Side chain by side chain: a minibinder for the toxin CcdB

The target is the toxin CcdB from Caulobacteraceae, possibly one domain of it: MVIRQFDLFANPSPRSRDEAPYIVVLQSHHAGDLPTIVVAPVYRRETFEVLTRLSVAIESRGHSLVVSIPELVAINIALLHRRSGSLAEHEDAIRRALDRLFTGF

The starting design is an 82-residue minibinder: MKKKPSLDEVRKVAKRLAREHYPEVRGVKNIYVLRIVLAAEFDPDDEDYYNVAFGVRRGDRLDLYAILVPIEIDPAYIDSDN

Here is the predicted structure of the unmutated complex.
């Protein structure tokens, strides 16, 4: 399976999947033999109380979602099972939030 | 002979491994470690590693990468100036 930046997958964590049904791939380039990849959780908008400059609000196919950039994490790539689409059309908003995380704004 | 590294040692090893495994990172001066978590937090069968997220600044964007760091490391590897 080819994994691309901004691909959307089912959240593998049973602790968080009820509130955050998806994860989004943030990693810019994946070396083919390395077993880990950077992702962020994608919440249902109604479970996310306060949007910040590090929250990316998404409207996609009738769903209101929030990408939580501060919660980015590296996970084992084997946990990526069910691709559910892509947030590539929201690349600019995601990149701006990533830049704010790096700069602190 | 192996030891559990401090978080600062994990960051140092992560940067060394990043340069060894990602050709486009090899010559990069500044690698910014963003988050360290135990791999077991996401996969209970993976008890031997930290999952480390790091970034590299390229112009006006932050490129993101991941690397594994063993939870026990040969001290000589930590003290090497590579």
């Amino acid at each position: 399976m080819v994994i691309r930046q901004f691909d959307l997958f089912a959240n593998p964590s049973p602790r968080s999947r009820d509130e955050a049904p998806y994860i989004v791939v943030l990693q810019s380039h994946h070396a083919g033999d390395l077993p880990t990849i950077v992702v962020a959780p994608v919440y249902r908008r109604e479970t996310f109380e306060v949007l910040t400059r590090l929250s990316v609000a998404i409207e996609s196919r009738g769903h209101s979602l929030v990408v939580s950039i501060p919660e980015l994490v590296a996970i084992n790539i084997a946990l990526l099972h069910r691709r559910s689409g892509s947030l590539a059309e929201h690349e600019d908003a995601i990149r701006r939030a990533l830049d704010r995380l790096f700069t602190g704004f | 002979m192996k030891k559990k590294p401090s978080l600062d040692e994990v960051r140092k090893v992560a940067k060394r491994l990043a340069r060894e495994h990602y050709p486009e990172v090899r010559g990069v001066k500044n690698i910014y470690v963003l988050r360290i978590v135990l791999a077991a937090e996401f996969d209970p069968d993976d008890e031997d590693y930290y999952n480390v997220a790091f970034g590299v600044r390229r112009g006006d964007r932050l490129d993101l990468y991941a690397i594994l760091v063993p939870i026990e490391i040969d001290p000589a590897y930590i003290d090497s100036d590579n």

The site on CcdB combines a hydrophobic patch (Leu26, Val38, Leu98 and Phe102) with two stretches that offer backbone hydrogen bonds, around Thr36 and from Glu71 to Ala74. Nearby, a target helix carries the charged Glu91, Arg95 and Asp99. The binder meets this surface with three strands, helped by a helix and loops. All structures and binding effects described here are computed, not measured.

Each trial modifies the best design so far, called the parent sequence. Trial 1 makes the replacement Ala66Leu in the binder's third strand. The alanine rests against target Thr36 and Ile37, and its backbone hydrogen-bonds to target Gln27. By the model, the variant is far less likely to bind. No reliable complex emerges, which suggests that leucine needs more room than this spot offers.

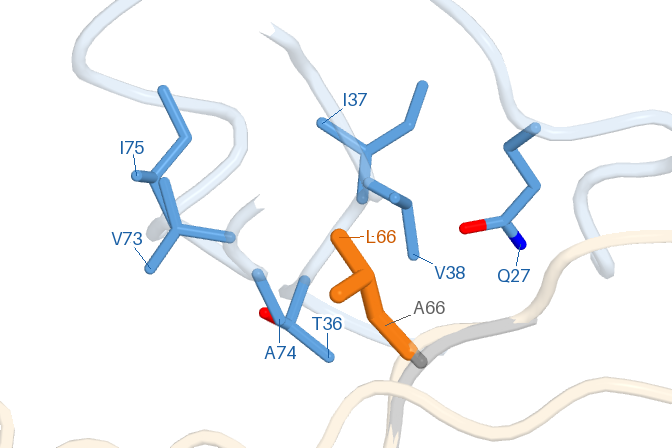
Ala66Leu is overlaid on the parent's pose, with the old side chain gray, the new one orange and target residues, including Gln27, Thr36 and Ile37, blue. Here and below, any dashes link polar atoms that lie close in one sampled model; some don't hold up in repeat predictions, and the text doesn't count them.

Trial 2, Phe42Tyr, adds a hydroxyl to a loop residue lying against target Val73 and Ile75. The model finds this design less likely to bind. Its placement is uncertain, but a polar group may be costly beside two hydrophobic side chains.

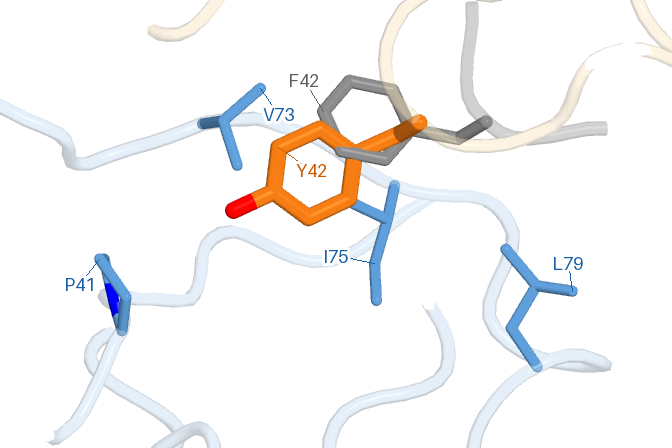
Phe42Tyr is shown with target Val73, Ile75 and Leu79.

Trial 3 is Tyr22Ser/Val52Phe. The loop tyrosine hydrogen-bonds to target Gln27 and touches target Ala31 and Leu34, while the second-strand valine only grazes target Ala74. Predicted binding becomes much less likely, and no dependable pose remains. Either the lost ring at 22 or the added bulk at 52 could be responsible.

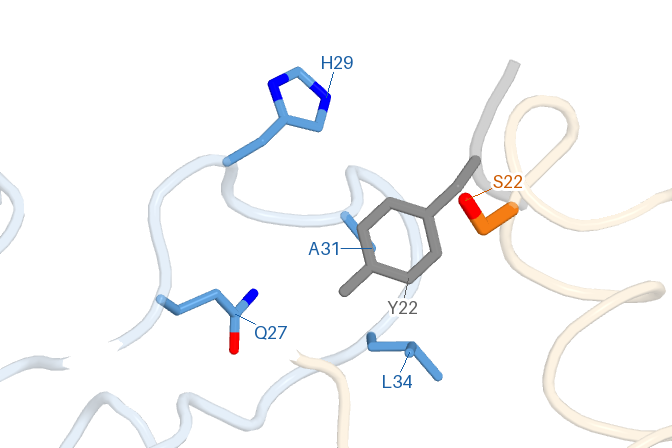
Tyr22Ser appears beside target Gln27, Ala31 and Leu34.

In trial 4, Leu68Phe changes a third-strand residue that sits on target Pro35 and Thr36. The variant is more likely to bind, by the model, and becomes the parent sequence. The ring keeps the Pro35 contact. Elsewhere, binder Phe42 reaches target Pro12 and Leu79, and binder Tyr49 hydrogen-bonds to target Asn76, so the benefit may come from a small shift in how the binder sits.

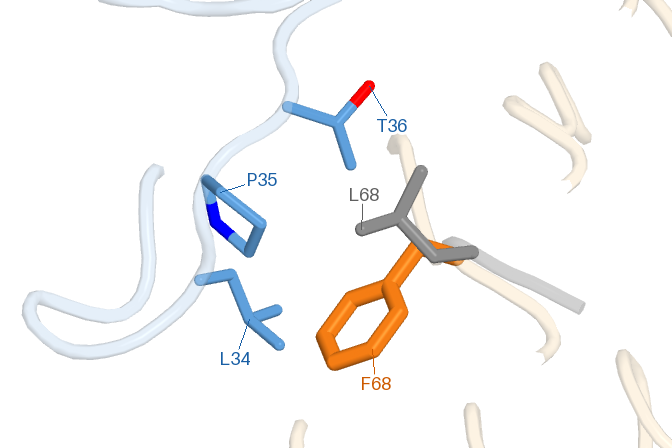
Leu68Phe is drawn with target Leu34, Pro35 and Thr36.

Trial 5 combines Tyr22Arg/Leu34Tyr/Asp63Ser. In this parent, binder Tyr22 touches target His29 as well as its earlier partners. The binder's own Leu34, in the first strand, meets target Leu72 and Phe102, and its third-strand Asp63 touches target Ser28. The model rates the combination far less likely to bind and cannot place it reliably. Removing the tyrosine is again a suspect, though the other changes could matter as much.

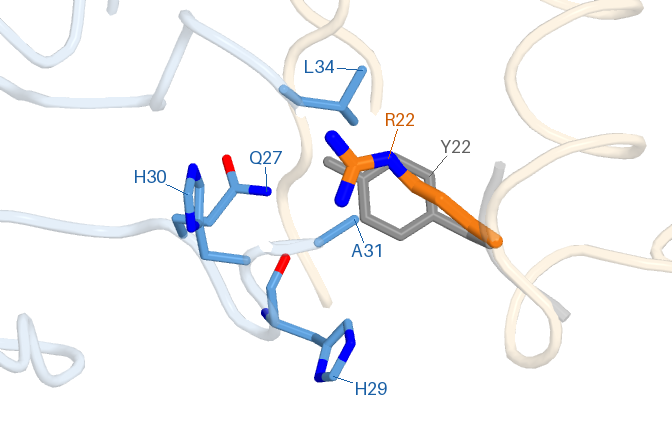
Tyr22Arg is overlaid on the parent's pose near target Gln27, His29, Ala31 and Leu34.

Trial 6, Leu62Asp/Leu64His, alters two third-strand leucines. The first touches target Phe102. The second nestles among target Leu26, Val38 and Leu98, with its backbone bonded to target Ser28. Binding is far less likely in the prediction, with no trustworthy complex. Charged or polar groups are probably poor partners for this oily patch, where they would shed water with little in return.

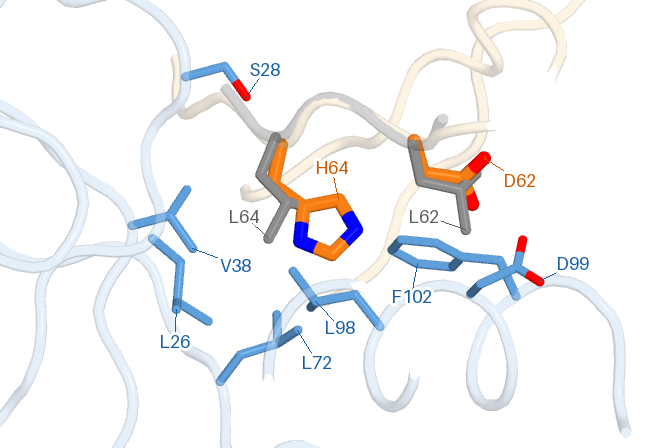
Leu62Asp/Leu64His is overlaid on the parent's pose with target Leu26, Val38, Leu98 and Phe102.

Trial 7 makes Arg35Leu in the first strand. The arginine hydrogen-bonds to the backbone of target Pro70 and Leu72 and leans on target Val73. This design is much less likely to bind, according to the model. Leucine still touches Leu72 and Val73, but its side chain cannot donate hydrogen bonds, and their loss is the likely cost.

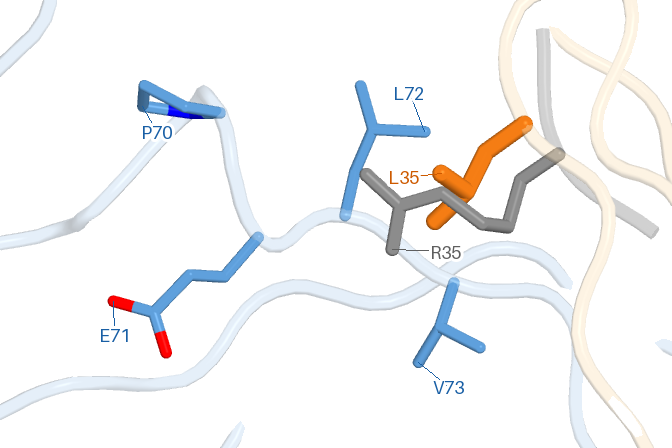
Arg35Leu is shown with target Pro70, Glu71, Leu72 and Val73.

Trial 8 is Leu62Val/Leu64Ile/Ala66Ser. These third-strand positions face, respectively, target Phe102, the patch around target Val38, and target Thr36 and Ile37. The modelled chance of binding falls sharply, and the pose is unresolved. Branching near the backbone at 64 or a hydroxyl at 66 may fit badly, but the effects cannot be separated.

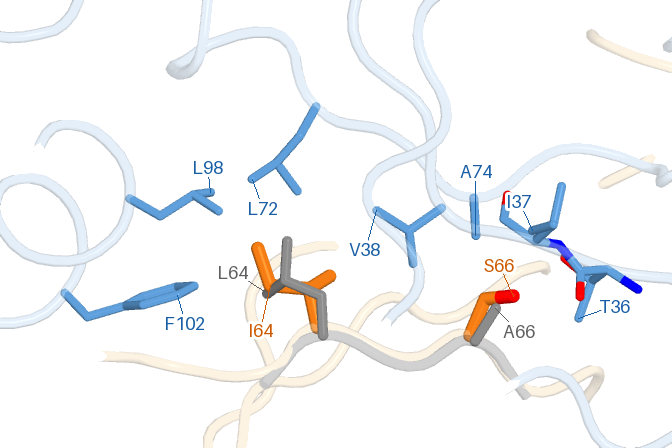
Leu64Ile/Ala66Ser is overlaid on the parent's pose near target Thr36, Val38 and Leu98.

Trial 9, Ala66Gly, removes the methyl group resting on target Thr36 and Ile37. By the model, the result is far less likely to bind. The glycine backbone bonds to Thr36, but binder Tyr22 loses its contacts with target Gln27 and His29, and binder Leu34 leaves target Leu72. In this parent, the smaller, more flexible residue seems to let the interface shift unfavorably.

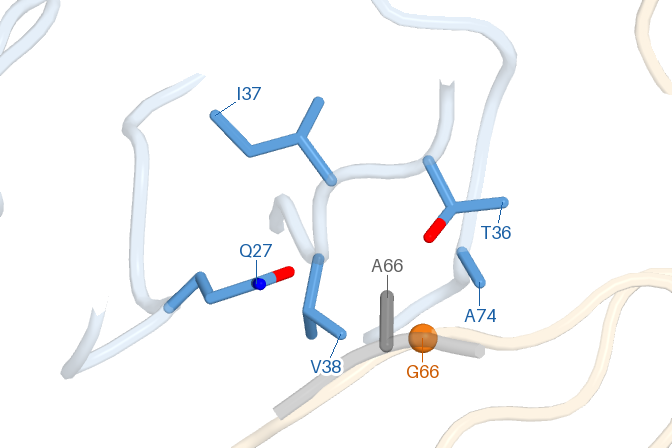
Ala66Gly appears with target Gln27, Thr36 and Ile37.

Trial 10 brings together Asn51Trp/Leu64Met/Ala66Thr. The second-strand asparagine hydrogen-bonds to target Thr36 and touches target Ala74 and Ile75. The leucine covers the hydrophobic patch, and the alanine adjoins Thr36. The model judges binding much less likely and finds no convincing arrangement. Crowding by tryptophan or threonine is plausible, as is the loss of the asparagine's hydrogen bond.

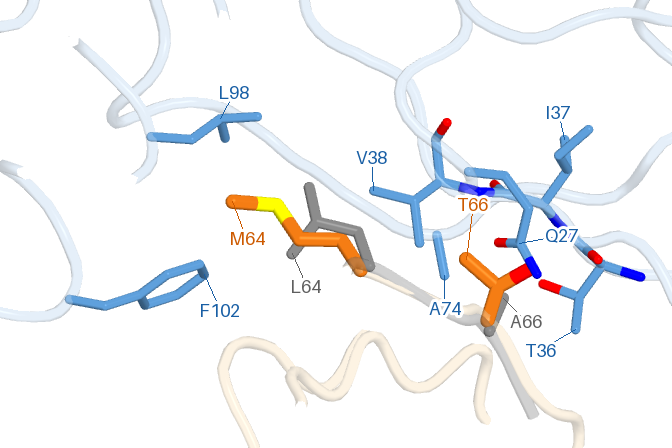
Leu64Met/Ala66Thr is overlaid on the parent's pose with target Thr36, Val38 and Leu98.

Trial 11 is Tyr32Lys/Leu62Val/Asp63Glu. The first-strand tyrosine has no consistent target partner in this parent, while the leucine touches target Phe102 and the aspartate target Ser28. The variant is predicted to be more likely to bind, and all three replacements join Phe68 in the parent sequence. Binder Lys32 touches Phe102 and hydrogen-bonds to its backbone, and binder Val62 also touches Phe102. Binder Glu63 forms a salt bridge with target Arg95, and binder Arg61 gains one with target Glu91. Glutamate's longer reach may help pair these charges, though no single replacement can be credited.

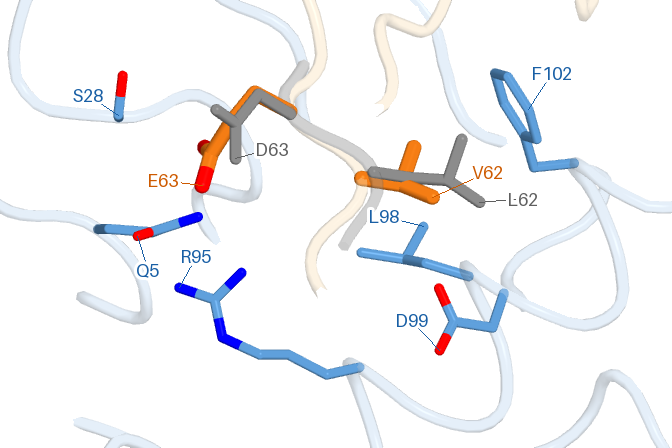
Leu62Val/Asp63Glu is drawn with target Ser28, Arg95 and Phe102.

Trial 12, Lys32Tyr/Ala53Val/Val62Leu, reverts the two residues now touching target Phe102 and enlarges a second-strand alanine that just brushes target Leu72. Binding becomes far less likely, by the model, with no reliable pose. Because earlier parents accommodate Tyr32 and Leu62, suspicion falls on the valine at 53, although this trial does not isolate it.

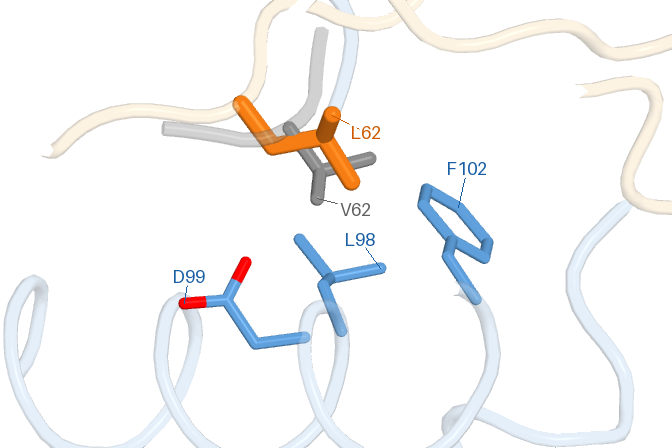
Val62Leu is shown beside target Leu98, Asp99 and Phe102.

Trial 13 pairs Ala66Gly/Phe68Gln. In the current parent, the alanine touches target Ala74 and the phenylalanine target Thr36. The model finds the pair more likely to bind, and both replacements are carried forward. The glycine backbone hydrogen-bonds to target Gln27 and Thr36, and the glutamine lies along target Pro35 and Thr36. Between them, binder Ile67 gains a backbone bond to Thr36 and a contact with target Leu34, suggesting that the strand settles closer. The contrast with trial 9 implies that glycine's effect depends on its surroundings, whether Gln68, the replacements from trial 11, or both.

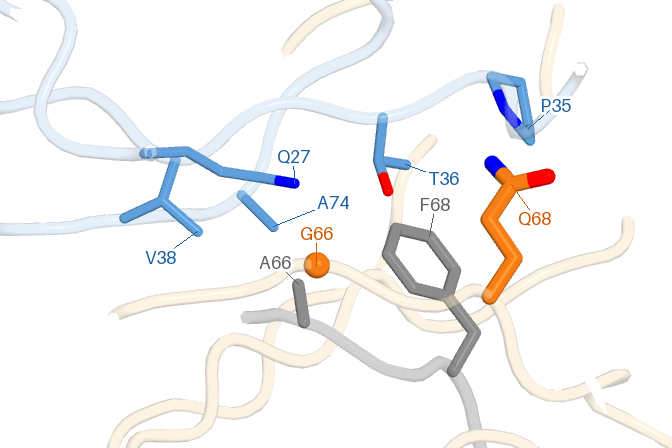
Ala66Gly/Phe68Gln appears with target Gln27, Pro35, Thr36 and Ala74.

In trial 14, Arg58Leu changes a second-strand residue with no lasting target contact. This design is more likely to bind, by the model, and becomes the parent sequence. The leucine has no regular target partner either, although the backbone of binder Val62 gains a hydrogen bond to target Arg95. The effect is presumably indirect, since contacts at 58 do not explain it.

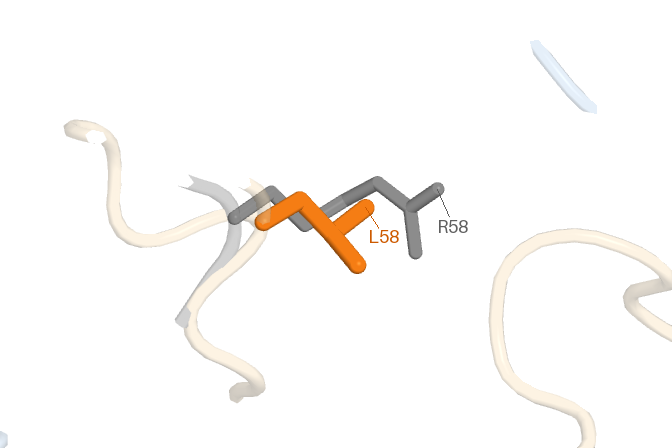
Arg58Leu is shown with no target residue near enough to draw.

Trial 15 is His21Asn/Asn30Asp/Asp81Pro. The histidine, in the binder's first helix, touches target Leu34. Of the two binder loop residues, Asn30 skims target Phe102 and Asp81 has no stable partner on the target. The model rates the variant about as likely to bind, and the parent sequence stays. The new residues make much the same contacts, and an added one between binder Tyr65 and target Gln27 brings no evident net gain.

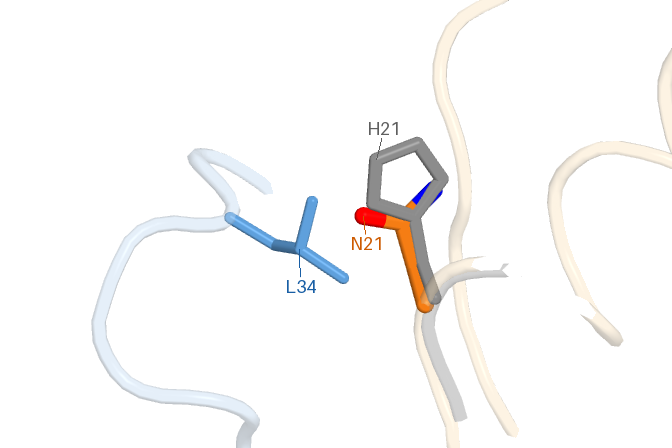
His21Asn is drawn beside target Leu34.

Trial 16, Phe54Val, shrinks a second-strand residue that makes no consistent contact with the target. The predicted likelihood of binding drops steeply, and the binder has no well-defined placement. Interface contacts offer no explanation, but the ring may support the binder's own fold.

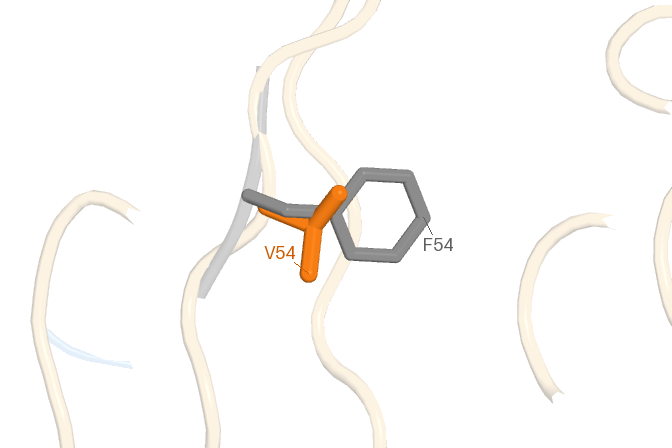
Phe54Val is overlaid on the parent's pose, with no target residue near enough to draw.

Trial 17 makes Ala53Arg, at a position now resting on target Val38. By the model, the variant is far less likely to bind, and no credible complex forms. A long, charged side chain probably cannot fit this hydrophobic spot. A shortage of space would also agree with the valine result in trial 12.

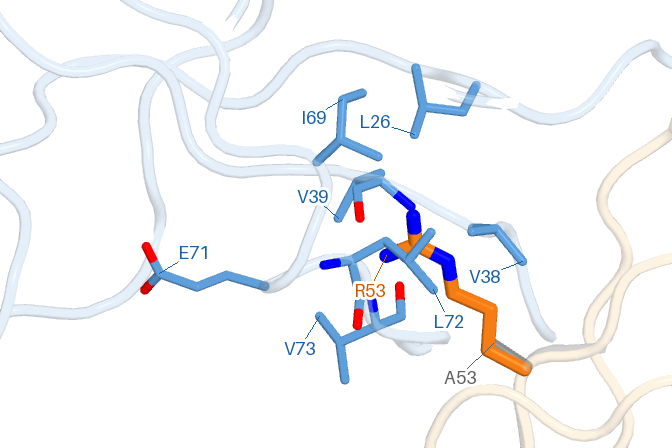
Ala53Arg is overlaid on the parent's pose near target Leu26, Val38 and Leu72.

The best design overall comes from trial 14. It carries Tyr32Lys/Arg58Leu/Leu62Val/Asp63Glu/Ala66Gly/Leu68Gln, has a confidently predicted interface, and is far more likely to bind than the starting design, by the model.

Its sequence is: MKKKPSLDEVRKVAKRLAREHYPEVRGVKNIKVLRIVLAAEFDPDDEDYYNVAFGVRLGDRVELYGIQVPIEIDPAYIDSDN

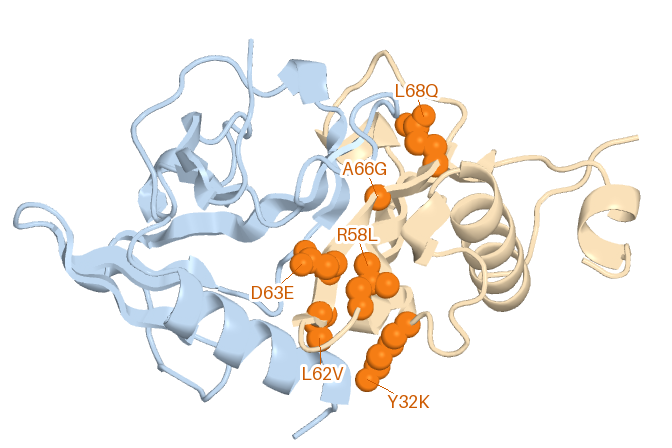
The final complex shows the target in pale blue and the binder in pale orange, with side chains that differ from the start as orange spheres.

Against CcdB, the predictions favor a hydrophobic center with little added bulk. Binder Leu64 covers target Leu26, Val38 and Leu98, binder Val62 meets target Phe102, and binder Leu34, Val37 and Phe42 cover target Leu72, Val73 and Ile75. Binder positions 53 and 66 do best small, with alanine at 53 and, in the company of Gln68 and the other retained replacements, glycine at 66.

Around that center, the predictions favor specific polar partners. Binder Arg35, Asn51 and Lys32 hydrogen-bond to the target's backbone, and binder Tyr22 to target Gln27. Binder Arg57, Arg61 and Glu63 pair with target Asp99, Glu91 and Arg95, respectively. Away from the interface, the model prefers leucine to arginine at binder position 58 and phenylalanine to valine at 54. It argues against bulk at 53 or 66, a hydroxyl on Phe42 and the loss of Arg35's hydrogen bonds. On the weaker evidence of combined replacements, it also disfavors removing Tyr22 or putting polar side chains at 62 and 64.